The binder covers a stretch of the bacterial endoribonuclease YbeY made of exposed strands, flanked by a helix and loops. The surface mixes aromatic and aliphatic side chains with charged ones.

The target sequence: MKIWIRNRQKHIPLNLRKIRKAAQRILTELGLLEAELSLLFVDDLQIQALNRRYLHRDKPTNVLAFPMRKGEFSTLHVQLLGDLVISVETAKRQSNRFGLDEMGMIILLMVHGVLHLIGYEHEGIKKGAQEMAIKQKELFKRVKSVLEQI

The starting design, a 70-residue minibinder: MPKFSKSEKRAVFKEARRVFNKFEERLEPHEGAALAIFLLMFPDDPAKASNARILKIYKLLQKIEARLGQ

Co-folded model of the target and the binder:
């Protein structure tokens, strides 16, 4: 597996070693042992600019997913999952609502984003959302447990 | 999967930056996103990008030039 991590914000310090281990565990738990994933950590201004310019979404912007397994590039490389863009500032603000610390919230957003990259969003709203919620809960619990042992 | 040399990967990055800056608002949303993220992820060493990503960007640049470069 190939995991690319770029931190482009300085507002909140990140433990990139833990983030890499979490991403590795997420892909392992999903059986994606040969997958490629890119993680871009940004501030609110950067993610808002990307969301406004390229996605035109009305929903809150804590994570953006740019799948490479969909659209005109889906046939080029099935192991290249795509890119996740995560606002660290938004993650910090939302962590208390979820009863998580900042790392826990970042892990939750990575789990959520990876499930989107592998296609849970295209099964229709009710069925896809239900399956995704179950997977997200189970996967998050396992990943967090592994990282707490370190 | 096509293999790209380190110099070819750097050339693809340089061309991606040129195209992104030249056509920015005329790019389709998915084109602009793909180029912007590539430029943001690999600014220091484009040769670290995988052959799969470079191929994606290379093919995208060919399509953009065919549509906008004439």

The binder's second helix lies across the strands and reaches the target's Y54 and F66, while its third helix meets the target's M68 and F73. All structures and outcomes here come from computer prediction, and none is measured in the lab. Each design mutates the binder and is compared with the best one so far, the working design.

## F42Y

Suppose someone says F42Y makes a better binder. Should we agree? No, it is predicted to bind worse. F42, on the second helix, rests against the target's W4, whereas tyrosine only grazes W4 and S38. The added hydroxyl may disturb the fit between the rings.

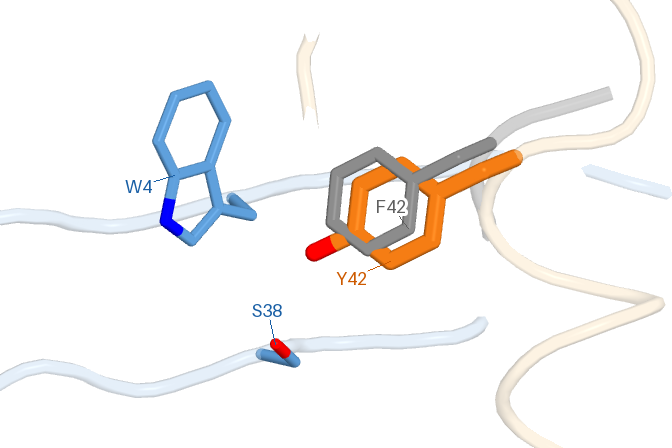
F42Y near the target's W4 and S38, with the old side chain in gray, the new one in orange and target residues in blue. In every panel, a dashed line is a polar contact in that particular model; the text follows the consensus of the predictions, so the two can differ.

## E24W

Does E24W raise, lower or preserve binding? It lowers predicted binding sharply. On the first helix, glutamate brushes the target's R53, and tryptophan makes fuller contact. That doesn't explain the drop, though losing a negative charge near arginine may contribute.

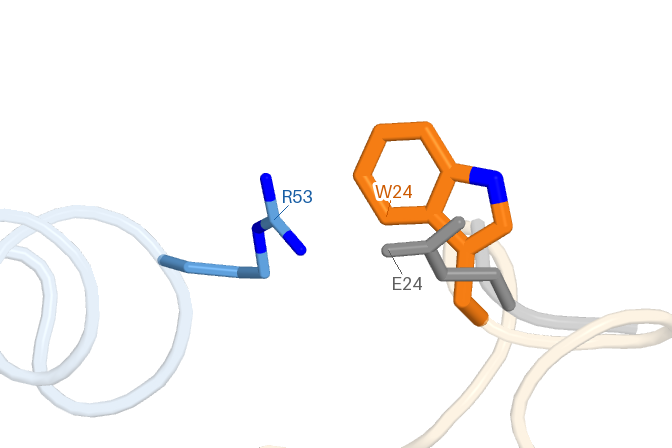
E24W beside the target's R53.

## A36K

How does A36K compare with the working design? It comes out ahead in predicted affinity. Both residues touch the target's Y54 from the second helix, and the binder's R53 now also reaches the target's M68. Lysine's long chain may cover the tyrosine ring better, though the contacts leave this open. A36K joins the working design.

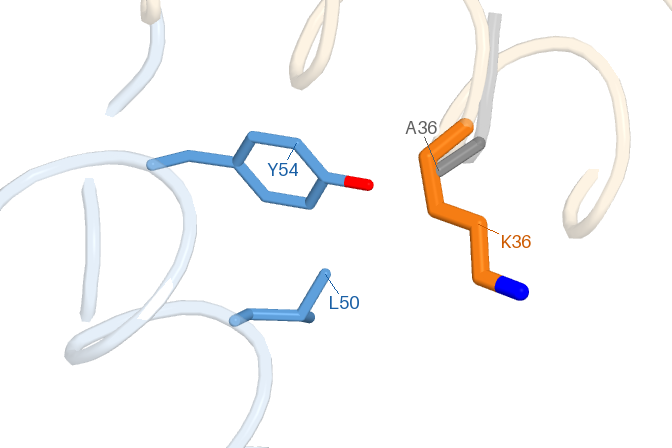
A36K with the target's L50 and Y54.

## A33F and M41W

Can A33F with M41W be called beneficial? No, the predicted result is far worse, and the binder has no reliable placement. On the second helix, A33 sits against the target's Y54 and F66, and M41 nestles among its W4, R6, S38, L39 and L40. Either large ring could crowd its site.

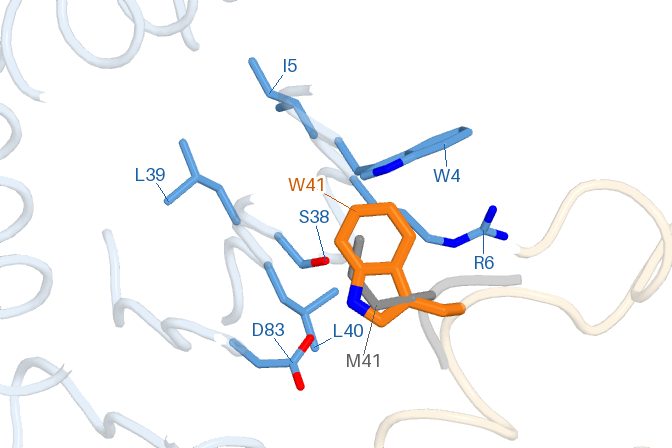
M41W with the target's W4, I5, R6, S38, L39, L40 and D83.

## F42H

Would F42H hurt binding? Yes, it is predicted to. Histidine gives up the contact with the target's W4 and only skims its R6, while the binder's K56 loses a hydrogen bond to the target's M68 backbone. Both polar rings fare worse here, suggesting that W4 prefers a nonpolar partner.

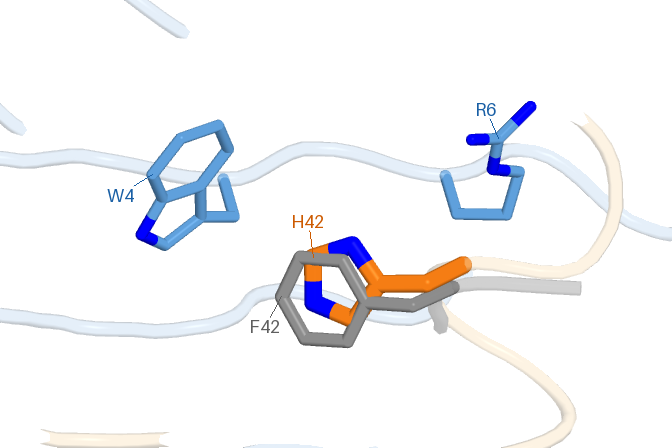
F42H near the target's W4 and R6.

## P43E and K56Y

Do P43E and K56Y weaken or strengthen binding? Together they strengthen it in the model. In the loop after the second helix, P43 merely rests on the target's R6, but glutamate forms salt bridges with both R6 and R8. On the third helix, tyrosine gives up lysine's hydrogen bonds to the target's M68 and K70 backbone, keeps contact with M68 and F73, and adds H77. Either change could account for the gain, and both carry forward.

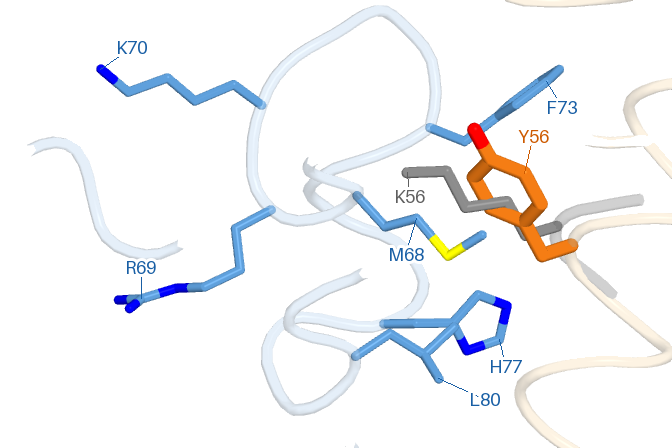
K56Y among the target's M68, R69, K70, F73, H77 and L80.

## P29D and L55N

Is it fair to say P29D with L55N makes a better binder? Yes, the pair is predicted to bind better. On the third helix, asparagine keeps leucine's contact with the target's H77 and adds a hydrogen bond to it. In the loop before the second helix, aspartate loosens proline's contact with the target's Y54, but the binder's neighboring E28 now engages the target's R53 and H56. The credit can't be divided, and the working design takes both.

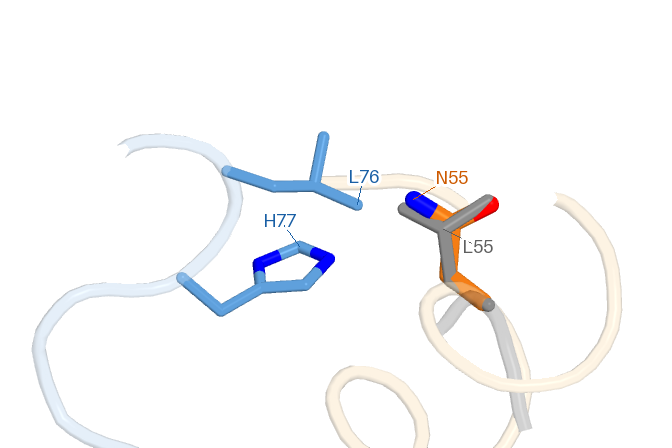
L55N beside the target's L76 and H77.

## A33S and K36L

Consider A33S with K36L: does binding rise, fall or hold? It holds in the prediction. Serine preserves alanine's contacts with the target's Y54 and F66, probably because it is nearly as small. Leucine only brushes the target's L50 and Y54, where lysine lies against Y54. Neither is kept.

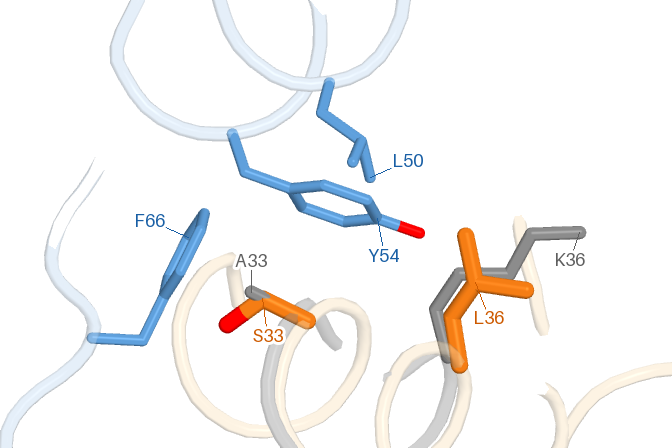
A33S and K36L with the target's L50, Y54 and F66.

## Y56I

How does Y56I measure up? Its predicted affinity closely matches the working design's. Tyrosine touches the target's M68, F73 and L80, while isoleucine touches M68 and H77. A ring seems optional on this largely hydrophobic patch, but Y56 stays.

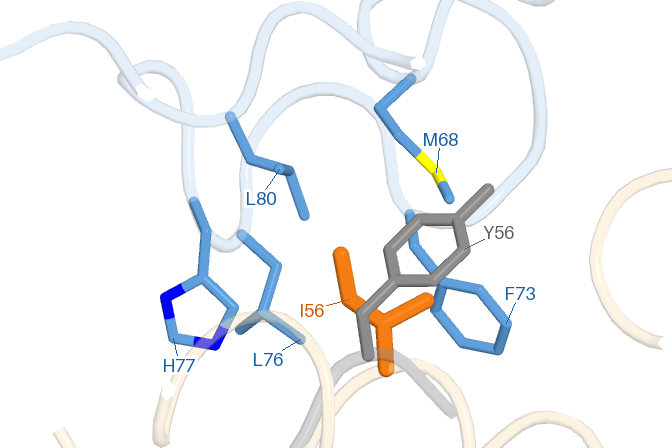
Y56I among the target's M68, F73, L76, H77 and L80.

## I37M and K48E

Are I37M and K48E beneficial? No, they make little predicted difference and are set aside. On the second helix, methionine keeps isoleucine's contacts with the target's F66 and D83 and extends to L40 and V85. At loop position 48, lysine grazes the target's W4, while glutamate lies against it and hydrogen-bonds to it through the backbone. Extra contacts need not mean a better design.

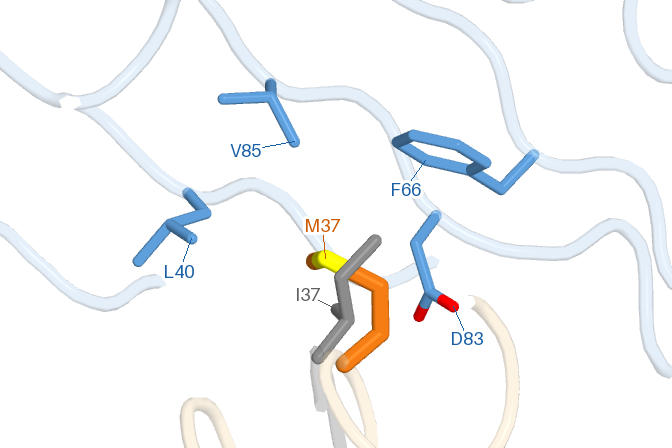
I37M with the target's L40, F66, D83 and V85.

## E28G and N55L

Would E28G with N55L do harm? No, the model shows little effect. Glycine loses E28's backbone hydrogen bond to the target's H56 and most contact with its R53, but the binder's D29 picks up both partners, perhaps compensating. Leucine still touches the target's H77, without the hydrogen bond. The working design is unchanged.

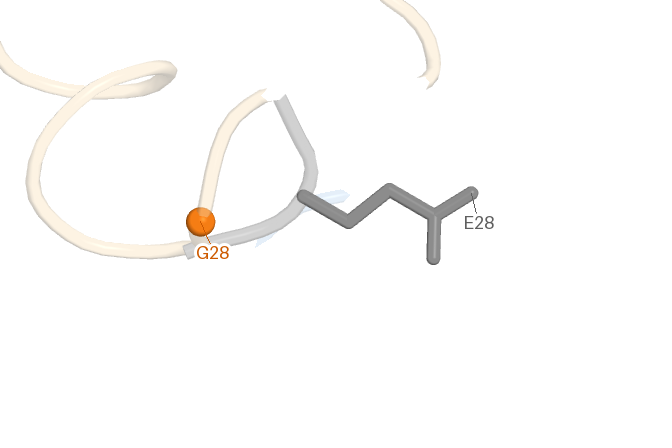
E28G, with the old binder laid onto the new pose and no target residue close enough to draw.

## E28M and R53E

Do E28M and R53E strengthen or weaken binding? They weaken it in the prediction. Methionine still touches the target's R53 but loses the bond to its H56. The binder's own R53, on the third helix, hydrogen-bonds to the target's S38 and forms a salt bridge with D83, and glutamate does neither. An acid near D83 is a plausible culprit, though E28M may contribute.

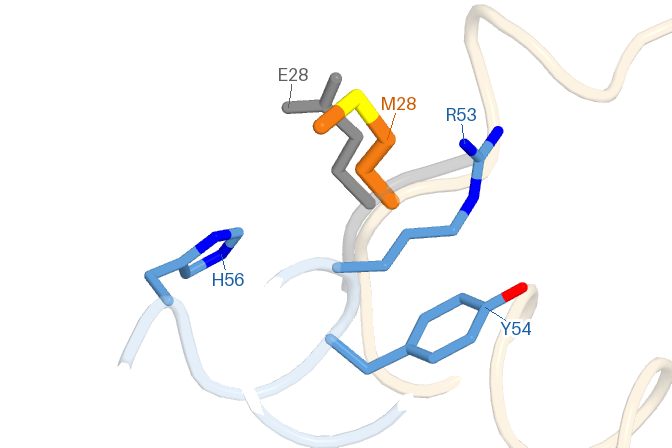
E28M near the target's R53, Y54 and H56.

## L27R and N55A

Should we accept that L27R with N55A is an improvement? No, predicted binding is far worse. At loop position 27, leucine and arginine both just skim the target's R53 and Y54. Alanine loses asparagine's hold on the target's H77, and the binder's A52 and K59 slip off the target's H77 and L76. A looser third helix, or a new positive charge near the target's R53, could be responsible.

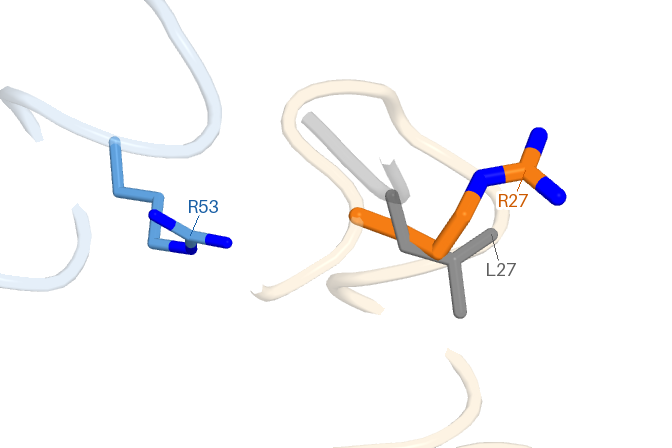
L27R near the target's R53.

## Y56H and K63L

Take Y56H with K63L: is binding raised, lowered or preserved? It is predicted to be preserved. Histidine keeps tyrosine's contacts with the target's M68 and L80 but loses F73. Farther along the third helix, leucine still touches F73 but drops lysine's salt bridge to the target's E72, which appears dispensable. Neither mutation carries forward.

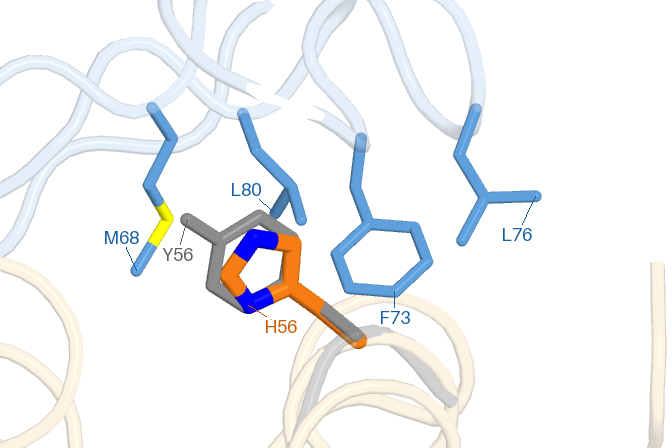
Y56H among the target's M68, F73, L76 and L80.

## E28A and M41Y

Where does E28A with M41Y stand against the working design? It falls far short in predicted affinity. Alanine loses E28's contacts with the target's R53 and H56. Tyrosine keeps most of methionine's neighbors and even hydrogen-bonds to the target's backbone at W4, L39 and L40, but the binder's L40 loses contact with the target's L40. Since glycine is tolerated at 28, suspicion falls on a rigid ring at 41, although neither mutation is tested alone.

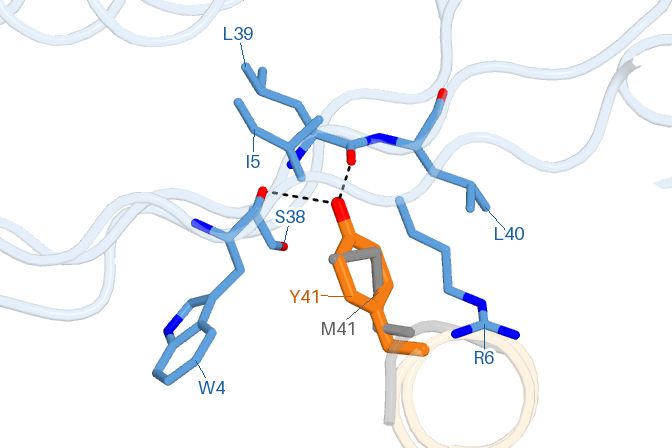
M41Y against the target's W4, I5, R6, S38, L39 and L40.

## K48R and R53T

Is there any benefit in K48R with R53T? No, predicted binding is about the same, and neither is kept. Arginine at 48 gains a backbone hydrogen bond to the target's W4 but brings positive charge near its R6. Threonine loses the links to the target's S38, M68 and D83, only brushing E36 and L80. The salt bridge thus looks nonessential, and the earlier loss with R53E may reflect the acid or the accompanying E28M.

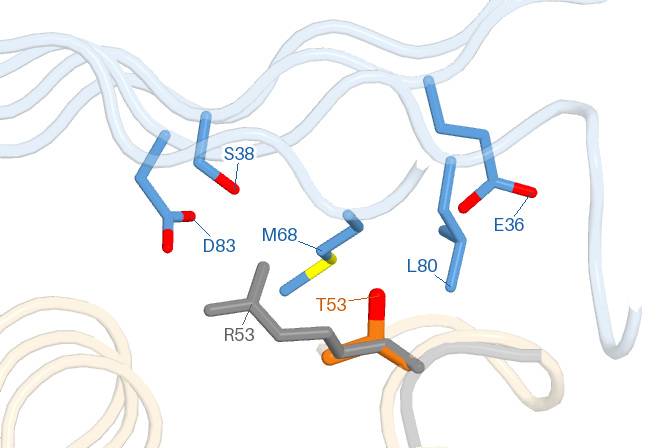
R53T near the target's E36, S38, M68, L80 and D83.

## D44E and N55D

Would D44E and N55D hurt? No, little change is expected. Glutamate at loop position 44 keeps aspartate's salt bridge to the target's R6, and aspartate at 55 keeps asparagine's hydrogen bond to the target's H77. These conservative swaps seem to do the same jobs, and the working design stands.

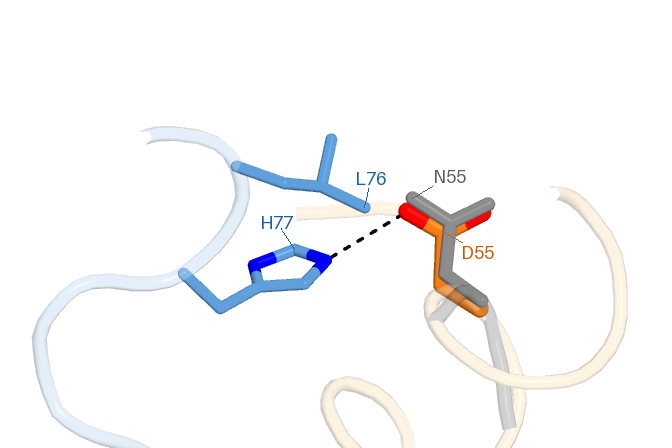
N55D beside the target's L76 and H77.

## Y56F

Does Y56F weaken or strengthen binding? Neither, as predicted binding is steady. Phenylalanine meets the target's M68, F73 and L80 just as tyrosine does, so the hydroxyl appears to add little. Y56 remains.

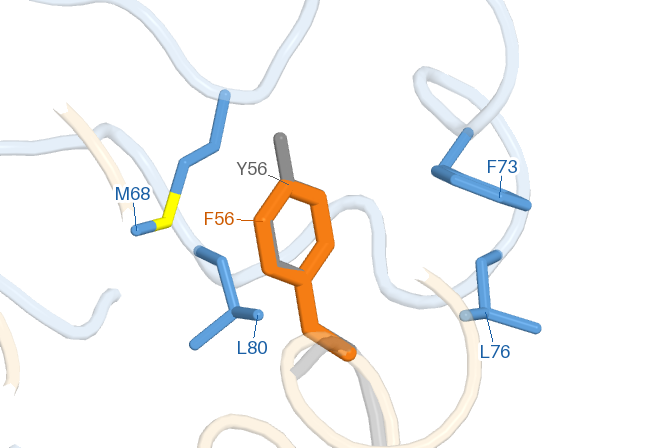
Y56F among the target's M68, F73, L76 and L80.

## D29N

Can we say D29N makes a better binder? No, it is about equal in the prediction and is not adopted. Aspartate only grazes the target's Y54, while asparagine settles against it and hydrogen-bonds to the target's R53 and H56. The binder's E28 loses those two partners, so the neighbors seem simply to trade roles.

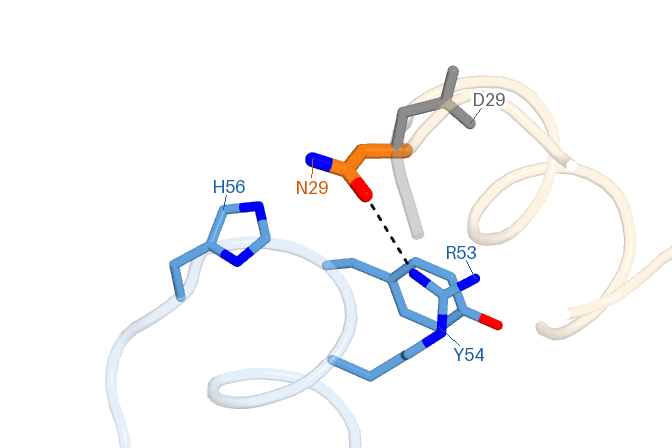
D29N with the target's R53, Y54 and H56.

## What the target wants

The best design carries P29D, A36K, P43E, L55N and K56Y. It is predicted to bind far better than the start, with a confidently modelled interface.

Its sequence: MPKFSKSEKRAVFKEARRVFNKFEERLEDHEGAALKIFLLMFEDDPAKASNARINYIYKLLQKIEARLGQ

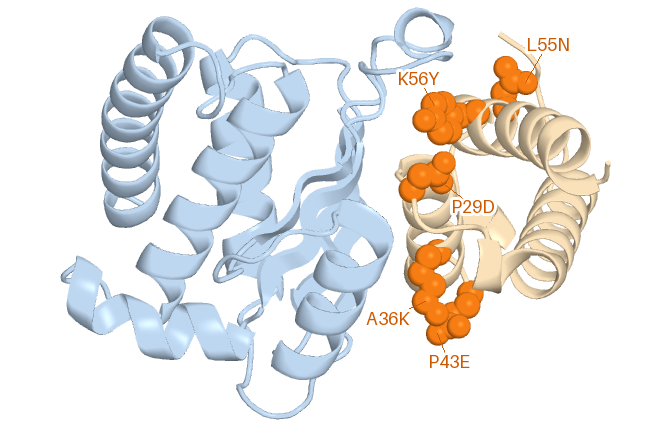
The whole final complex, with the target in pale blue, the binder in pale orange and side chains that differ from the start as orange spheres.

On the second helix, the predictions favor a flexible methionine at 41 against the target's strands and phenylalanine at 42 against its W4. Around the target's Y54 and F66, they favor a small residue at 33, a longer one such as lysine at 36, and isoleucine or methionine at 37. Acids at 43 and 44 complement the target's R6 and R8.

On the third helix, position 55 does well with a side chain that reaches the target's H77, whether asparagine, aspartate or leucine. Position 56 accepts several bulky side chains against the target's M68. The salt bridges from binder positions 53 and 63 look optional, and the loop at 28 and 29 has more than one way to meet the target's R53 and H56.

The predictions argue against polar rings at 42 and tryptophan at 24. With less certainty, because these appear only in pairs, they also disfavor large rings at 33 or 41, an acid at 53, arginine at 27 and alanine at 55.